# Stepwise redesign of a minibinder against an HPt domain from Cystobacter

## The two sequences and the site

The target was an HPt domain-containing protein from Cystobacter. HPt domains typically relay phosphoryl groups in bacterial signalling.

Target sequence: MDDTPSVLDVEQISRLRELGQEDAGEMLRGMFQRYLESIPPQLTRMREALAAGNTAVLVSEAHGLAGSSAVYALPRLRHCCLALETHAREQRLDEAGALLDAVQRAFEEAAPLVMAELSAP

The binder was an 85-residue minibinder.

Starting binder sequence: MKVYVFRYLNGEYELAEKAEVKDKKELKKLFEKYRKKLKELKPEYDVEFDEEFDDGYSYGVLIYNDSGYEPPPPFFLILVKKDEQ

Folding the sequences together gives this model.
């Protein structure tokens, strides 16, 4: 709750829609939809890495998701990914499970909001 | 092909360019133009190009290789709408 970013940066998405006008609307929706569809397999790889104690893979996946989530206006997902990455780098894997749960929840909360925002009139 | 180039910098999006390119060769020149611009902003980082391709349109992101750091890094988002062929 404290210092936790919003699930979705509505201003970032609205700005993209405004700059792209009607011509870009379908492209933006497709772009965001494909991004969102890419995340569940990534979360599965992160779960498997955590279960295997594979710190390097967990760090790499969390790092990549943190980067991509900035592009797609998901500051809470980004925040959770950075926290998970930090803990994995420090080999605090006991805490990593709860952080990965937080990553998954941030994604699950964001997905319908993103699509609703891109579909609004 | 219509192309929209958006720049993300310091928390703000701007439309950097709206262009029409004839073919992939011109599109590659456009990509390299923005790759250079991004590299110039932070020469110490390499620039990655992530591209997704779909029937009818594509998009790409030019972003620094170390994109997981805080704050969010600058990047270019490039949307390409192919002709209705």
């Amino acid at each position: 709750m404290d210092d936790t970013p919003s699930v979705l940066d509505v201003e970032q998405i609205s700005r993209l829609r405004e700059l792209g006008q009607e011509d870009a609307g379908e492209m933006l929706r497709g772009m965001f939809q494909r991004y969102l569809e890419s995340i569940p397999p990534q979360l599965t790889r992160m779960r498997e890495a955590l279960a295997a104690g594979n710190t390097a893979v967990l760090v790499s996946e969390a790092h990549g998701l943190a980067g991509s989530s900035a592009v797609y206006a998901l500051p809470r997902l980004r925040h959770c990914c950075l926290a998970l990455e930090t803990h994995a780098r420090e080999q605090r894997l006991d805490e990593a499970g709860a952080l990965l749960d937080a990553v998954q929840r941030a994604f699950e909360e964001a997905a319908p909001l993103v699509m609703a925002e891109l579909s609004a009139p | 092909m219509k192309v929209y180039v958006f720049r993300y910098l310091n928390g703000e999006y701007e439309l950097a360019e709206k262009a029409e390119v004839k073919d992939k060769k011109e599109l590659k020149k456009l990509f390299e133009k923005y790759r250079k611009k991004l590299k110039e902003l932070k020469p110490e980082y390499d620039v990655e190009f992530d591209e997704e391709f779909d029937d009818g349109y594509s998009y790409g992101v030019l972003i620094y290789n170390d994109s997981g750091y805080e704050p969010p890094p600058p990047f270019f988002l490039i949307l390409v709408k192919k002709d209705e062929q």

All structures and binding outcomes here were computed by a model; none was measured.

The site lay mostly on the target's helices. Its greasy part comprised L16, L19, M27, L28, M31 and V71, and around it sat Q12, R15, D23, R34, H63 and R78, which are polar or charged. In the starting model, the binder's strand 1 placed Y4 on D23 and M27, F6 on L16 and L19, and Y8 on Q12. Y13, on strand 2, met Q12, R15, L16 and V71. D54 formed a salt bridge with R34, and L77 and L79 on strand 5 covered L16, M27, L28 and M31. Each step below altered the template, meaning the best-predicted design so far, and replaced it only if binding was predicted to improve.

## Step 1: K2→Y, Y4→L and E70→Y

The K2→Y, Y4→L, E70→Y variant was predicted to bind the target about as well as the template, which was retained. On strand 1, Y4 had hydrogen-bonded to D23 and packed on M27; L4 gave up the hydrogen bond but rested on A24 and M27. Y2 lost a slight contact with D23, and loop residue Y70 only grazed P75 and R78. Greasy contact at L4 may have offset the lost polar one.

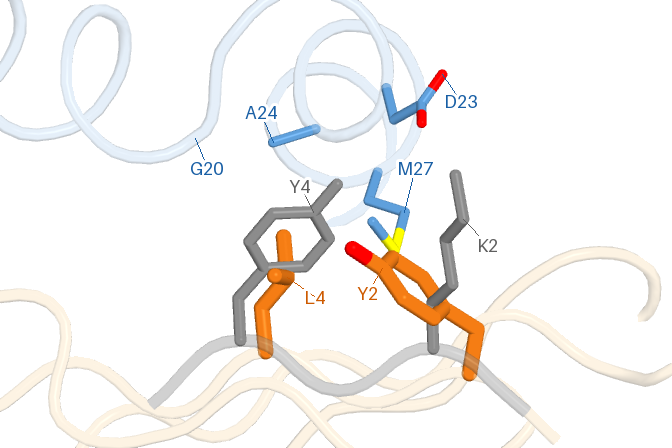
Close-up of Y4→L and K2→Y near the target's G20, D23, A24 and M27, with old side chains gray, new ones orange and target residues blue. These views use one predicted model apiece and draw its polar contacts as dashes; a bond that most other predictions lack is treated as absent in the text.

## Step 2: F6→L, D66→R and K81→R

With F6→L, D66→R and K81→R in place, the target was predicted to be engaged worse than by the template, so none was kept. On strand 1, F6 had covered L16 and L19, whereas L6 reached only L19. In a loop, R66 gained a hydrogen bond to the target's H63, and R81 stayed on M27 as K81 had. The salt bridge from D54 to R34 disappeared. The smaller side chain at position 6 may have contributed, but the three swaps were not separated.

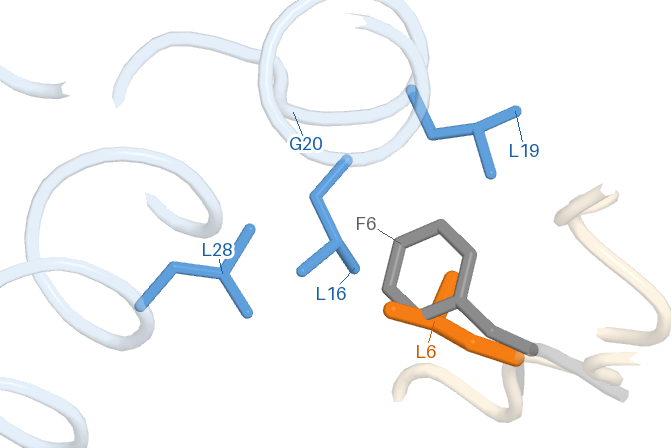
Close-up of F6→L near the target's L16, L19, G20 and L28.

## Step 3: F6→V

Following F6→V, the modelled complex showed impaired binding, and the template stood. This swap was made alone. V6 made only slight contact with L19 and none with L16, and Y57 also came away from R34. Valine is much smaller than phenylalanine, so it probably left part of this greasy patch uncovered.

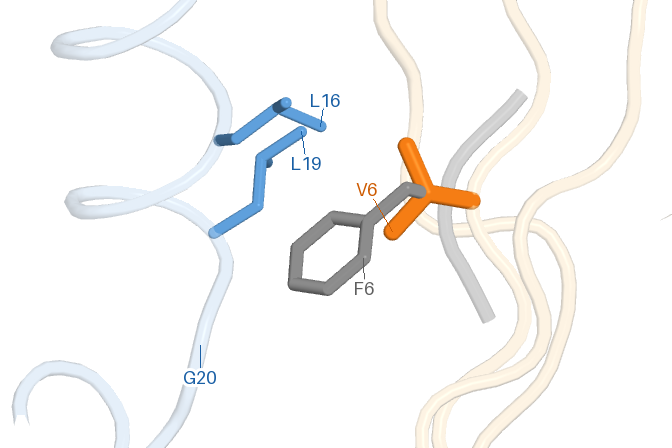
Close-up of F6→V near the target's L16, L19 and G20.

## Step 4: Y13→I, E52→L and G68→Y

The Y13→I, E52→L, G68→Y variant was predicted to gain affinity, and all three swaps entered the template. On strand 2, Y13 had hydrogen-bonded to Q12 and to the backbone of V71. I13 lost both bonds but packed on Q12, R15 and L16, and its backbone still bonded to R15. Loop residue Y68 now packed on R89, while L52, on strand 3, had no steady contact. Nearby, D55 formed a salt bridge with R34. A greasy side chain plausibly suits L16, though the gain belongs to the set.

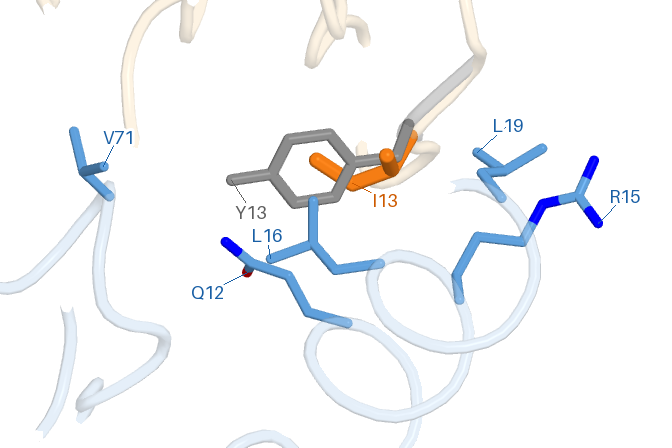
Close-up of Y13→I near the target's Q12, R15, L16, L19 and V71.

## Step 5: Y8→F and D54→I

When Y8→F and D54→I were introduced, the complex was predicted to be far weaker, and both were dropped. Y8, on strand 1, had packed on Q12; D54, on strand 3, had no steady contact in the current template. The model could not place this variant reliably, so its contacts cannot explain the result or divide the blame.

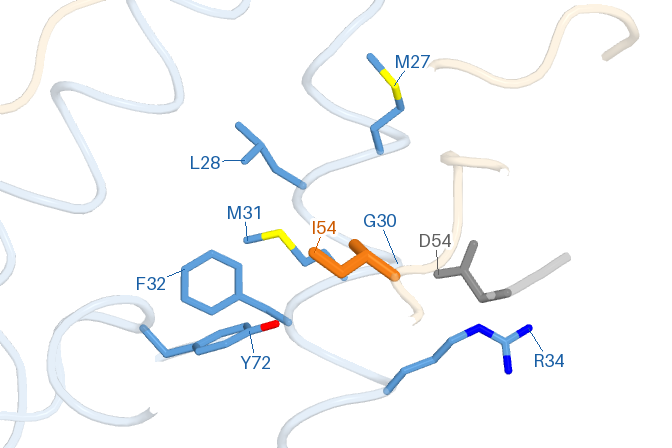
Close-up of D54→I, with the variant laid onto the earlier design's pose, near the target's M27, L28, G30, M31, F32, R34 and Y72.

## Step 6: I13→S and K81→Y

The I13→S, K81→Y variant was predicted to bind the target worse, leaving the template as it was. S13 kept the backbone bond to R15 but no longer packed on Q12 or L16. On strand 5, K81 had formed a salt bridge with D23; Y81 kept only the packing on M27. K18 took up a salt bridge with D23, while K2 lost its own. Serine is small and polar, a likely poor match for L16, but the loss of K81's charge may also have counted.

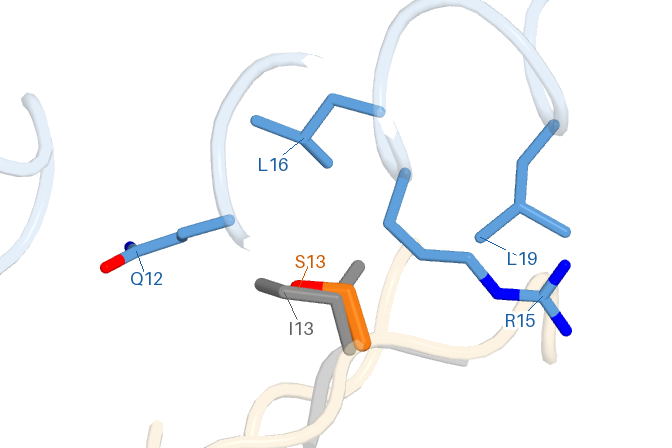
Close-up of I13→S near the target's Q12, R15, L16 and L19.

## Step 7: F6→H, Y69→F and L79→Q

With F6→H, Y69→F and L79→Q in place, the target was predicted to be engaged far worse than by the template, which was kept. H6 held L19 but lost L16 and G20. Q79, on strand 5, kept M27 but lost L28, and loop residue F69 lost its backbone bond to R78. The salt bridge from D55 to R34 went too. Two swaps put more polar side chains against a greasy surface, a probable cost, although no single swap can be blamed.

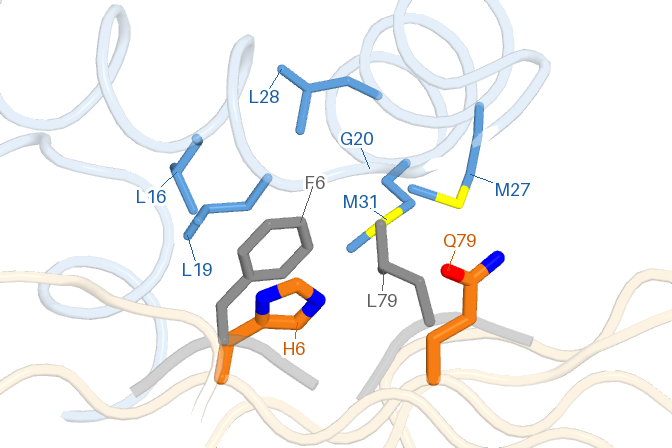
Close-up of F6→H and L79→Q near the target's L16, L19, G20, M27, L28 and M31.

## Step 8: D54→N, Y57→M and L77→E

Following D54→N, Y57→M and L77→E, the complex was predicted to show severely impaired binding, and nothing was carried forward. L77, on strand 5, had packed on M31, and loop residue Y57 on M27; D54 had no steady contact. No trustworthy placement emerged for the variant. A charged glutamate facing M31 is a plausible problem, but the swaps were not tested apart.

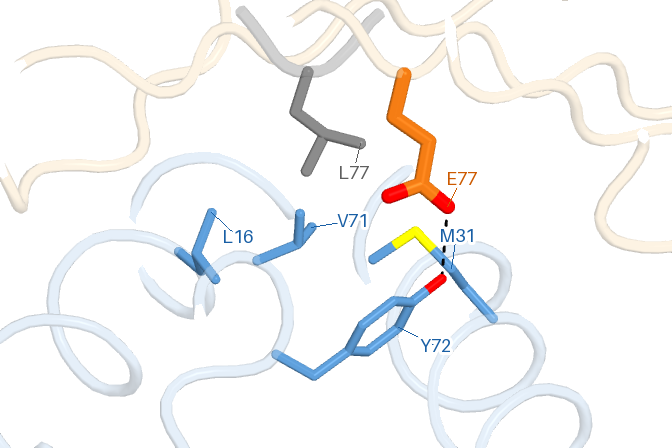
Close-up of L77→E near the target's L16, M31, V71 and Y72.

## Step 9: I13→D, L15→I and L77→I

The I13→D, L15→I, L77→I variant was predicted to lose affinity, and the template remained. D13 scarcely met Q12 and R15 and lost L16. I15, also on strand 2, let go of L19, and I77 moved from M31 to V71. D55 lost its salt bridge with R34. A charged side chain probably suits the ground beside L16 poorly, but the contributions remained mixed.

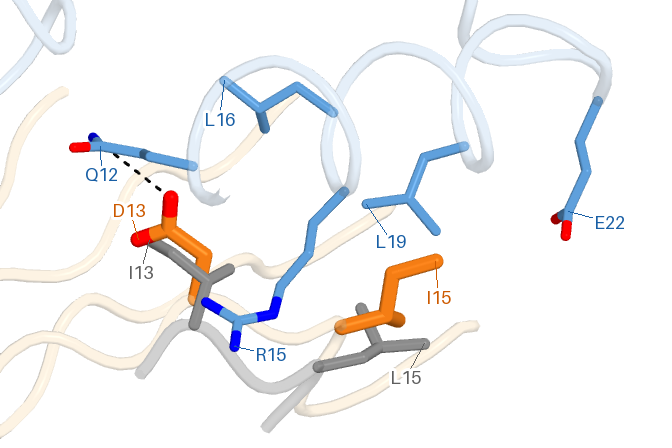
Close-up of I13→D and L15→I near the target's Q12, R15, L16, L19 and E22.

## Step 10: E70→D

When E70→D was introduced, the complex was predicted to be no different, and the template was unchanged. Loop residue E70 had hydrogen-bonded to H79 and packed on L82; D70 made no steady contact. Packing by Y68 on R89 and by F75 on A70 was also lost. The shorter side chain may simply not have reached, and these peripheral contacts appeared to matter little.

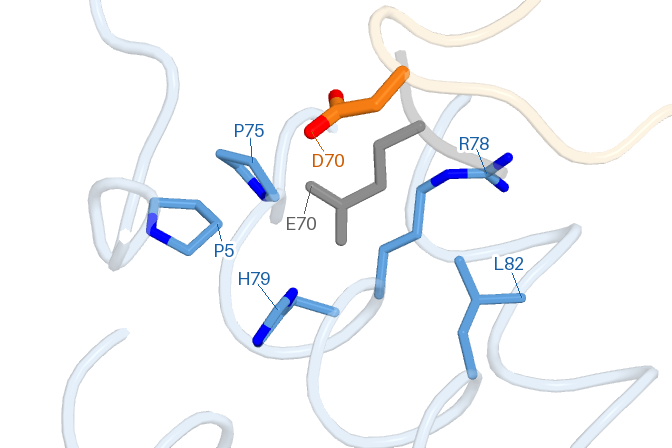
Close-up of E70→D near the target's P5, P75, R78, H79 and L82.

## Step 11: Y8→W and I13→L

The Y8→W, I13→L variant was predicted to bind about as well as the template, which was not replaced. W8 stayed on Q12, as Y8 had. L13 kept the backbone bond to R15 and the packing on R15 and L16, adding L19 but losing Q12. Both swaps preserved the general character of the side chain, aromatic at 8 and greasy at 13, which may be why little changed.

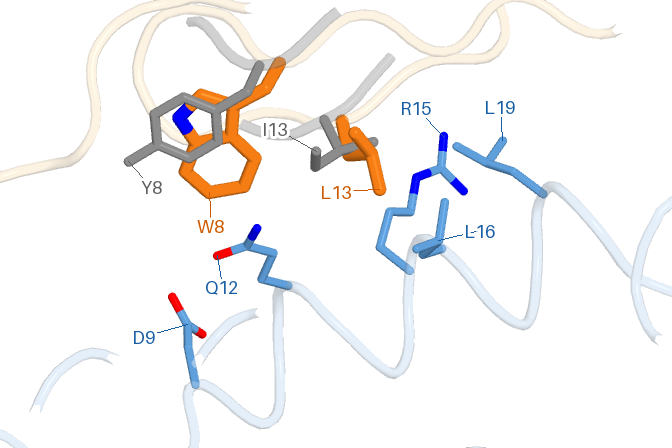
Close-up of I13→L and Y8→W near the target's D9, Q12, R15, L16 and L19.

## Step 12: L15→I

With L15→I in place, the target was predicted to be engaged as well as by the template, which stayed. I15 packed on L19 just as L15 had, and only the contact between Y68 and R89 was lost. The two side chains are similar in size and greasiness, which probably explains the tie.

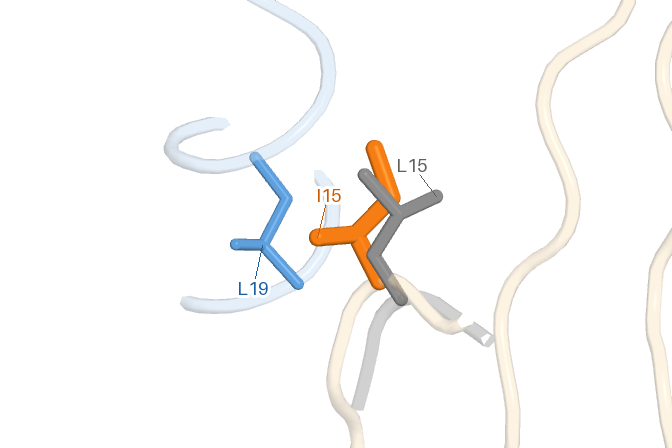
Close-up of L15→I near the target's L19.

## Step 13: D55→A and Y68→F

Following D55→A and Y68→F, the modelled complex showed impaired binding, and both were set aside. Loop residue D55 had formed a salt bridge with R34; A55 touched nothing steadily. F68 left R89 and only brushed R78. Losing the negative charge opposite R34 was a likely cost, but the effect of F68 was not isolated.

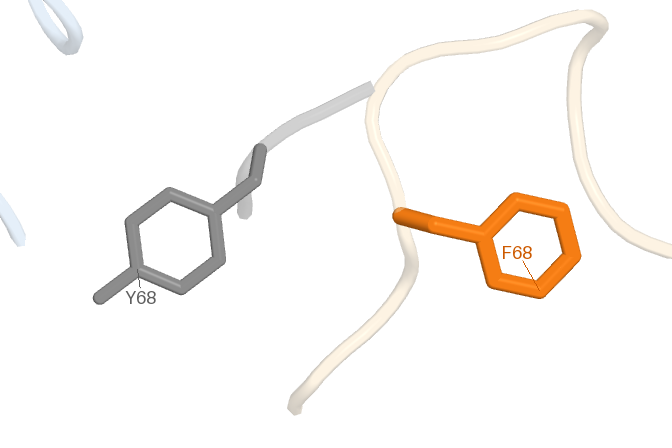
Close-up of Y68→F, with the old binder laid onto the new pose; no target residue is close enough to be drawn.

## Step 14: E14→D and P71→S

The E14→D, P71→S variant was predicted to gain affinity, and both swaps joined the template. D14, on strand 2, met L19 as lightly as E14 had, and S71, in a loop, lost a slight contact with R78. Y68 and E70 also lost contacts, as did the backbone of Y69, which had bonded to R78. The contacts therefore do not explain the improvement.

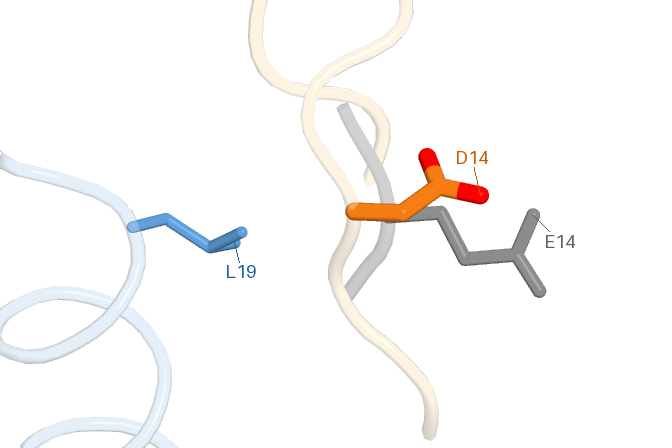
Close-up of E14→D near the target's L19.

## Step 15: D55→E

When D55→E was introduced, the complex was predicted to be weaker, and D55 was retained. E55 kept the negative charge but lost the salt bridge and packing on R34. The binder shifted in its pose: D54 moved onto R34, while F53 left both M31 and R34. Glutamate's extra length may have fitted badly here, so charge alone did not seem enough.

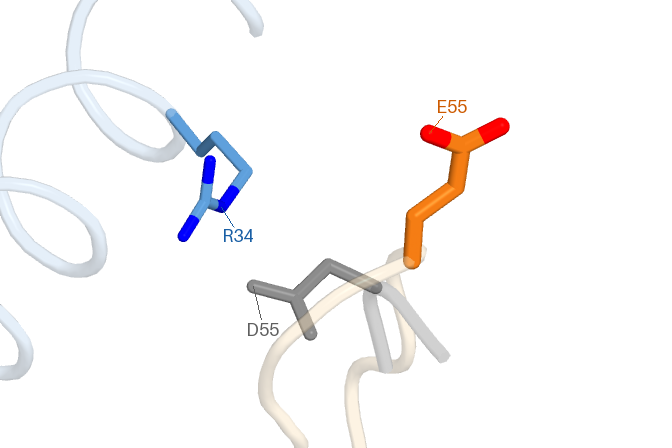
Close-up of D55→E near the target's R34.

## Step 16: F53→K

The F53→K variant was predicted to bind the target worse, so F53 stayed. On strand 3, F53 had packed on M31 and R34; K53 made no steady contact. New contacts from Y59 to M31 and V61 to V71, and a hydrogen bond from N65 to H63, did not compensate. A positive side chain probably suits neither greasy M31 nor like-charged R34.

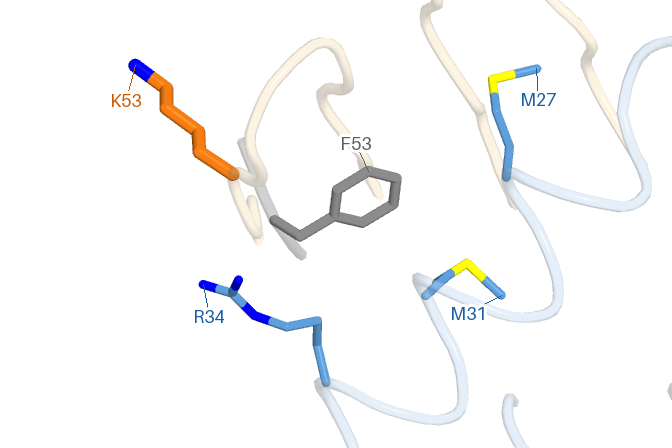
Close-up of F53→K near the target's M27, M31 and R34.

## Step 17: Y4→L and F75→Q

With Y4→L and F75→Q in place, the target was predicted to be engaged worse than by the template, which was kept. L4 held D23 and M27 but lost A24. On strand 5, F75 had packed on V71, which Q75 scarcely met. The pose shifted, and L77 gained L16 and V71. Polar glutamine was probably a poor partner for V71, though the pair was not split.

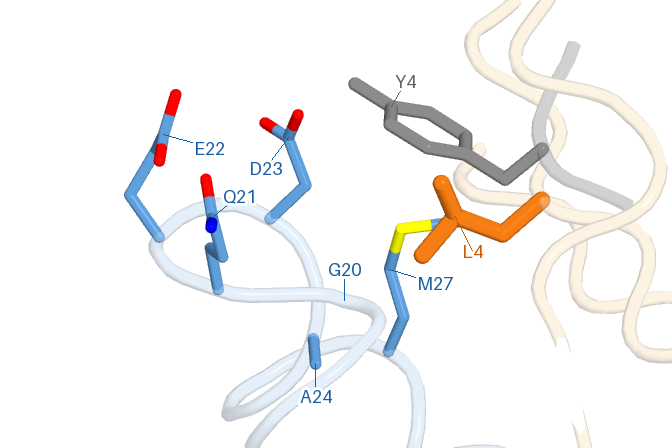
Close-up of Y4→L near the target's G20, Q21, E22, D23, A24 and M27.

## Step 18: V80→F

Following V80→F, the modelled complex showed impaired binding, and V80 remained. On strand 5, both V80 and F80 met M27 only lightly. The pose shifted, however: Y8 left Q12 and F53 left M31, while K81 gained a salt bridge with E26. The larger side chain may have disturbed the fit, but the direct contacts do not show how.

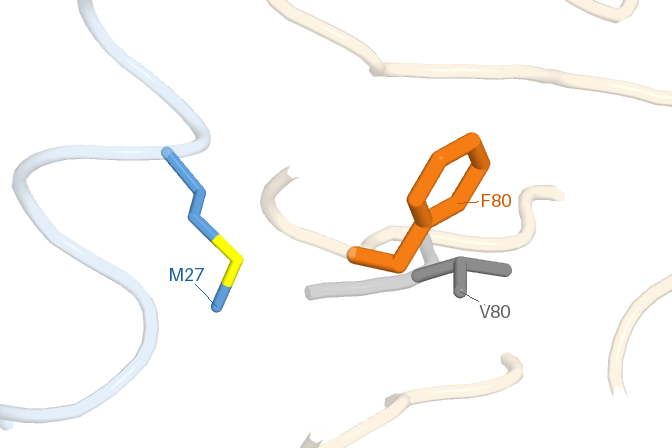
Close-up of V80→F near the target's M27.

## Step 19: Y69→G

The Y69→G variant was predicted to gain affinity, and this single swap entered the template. Loop residue Y69 had made no steady contact, whereas the backbone of G69 hydrogen-bonded to R78, and neighbouring P72 now packed on R78 as well as A70. Glycine's lack of a side chain may have let the loop settle closer.

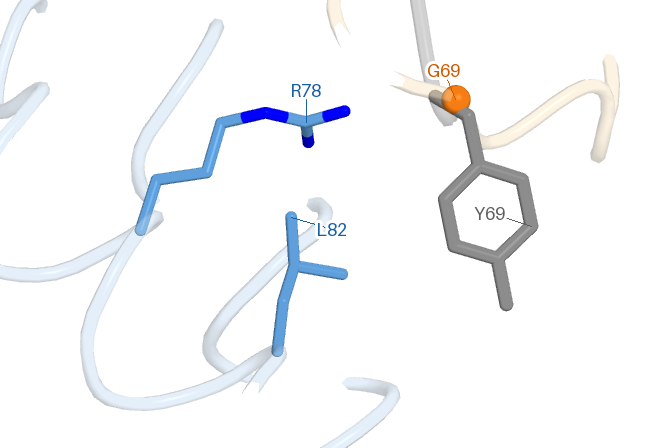
Close-up of Y69→G near the target's R78 and L82.

## The resulting design

The best design overall was this last template, with Y13→I, E14→D, E52→L, G68→Y, Y69→G and P71→S. It was predicted to bind far better than the starting binder.

Final binder sequence: MKVYVFRYLNGEIDLAEKAEVKDKKELKKLFEKYRKKLKELKPEYDVEFDELFDDGYSYGVLIYNDSYGESPPPFFLILVKKDEQ

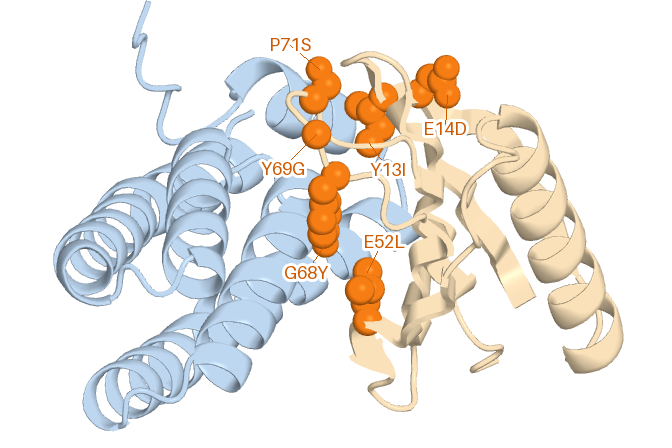
The whole final complex, with the target pale blue, the binder pale orange and the side chains that differ from the start shown as orange spheres.

## What this target wants from a binder

The predictions favor a greasy core with charges placed around it. Position 6 wants phenylalanine on L16 and L19: valine alone was worse, and leucine and histidine fell within losing sets. Position 53 also wants an aromatic, on M31 and R34, and not lysine. Position 13 appears to want isoleucine or leucine near L16; serine and aspartate both appeared in weaker sets. Leucines at 77 and 79 and phenylalanine at 75 look worth keeping on M31, M27, L28 and V71, although their replacements were never tested alone.

At the edges, lysines at 2, 18 and 81 suit acidic E22 and D23, but the evidence that any one is essential is thin. Aspartate at 55 is favored over glutamate, even though the final model shows no steady contact from it. Glycine at 69 is favored where the loop backbone meets R78. Positions 15 and 70 tolerated conservative swaps.

The main things to avoid are shrinking F6, placing a positive charge at 53, and enlarging V80. Polar side chains facing the greasy core are also best avoided, though that lesson rests largely on combined swaps.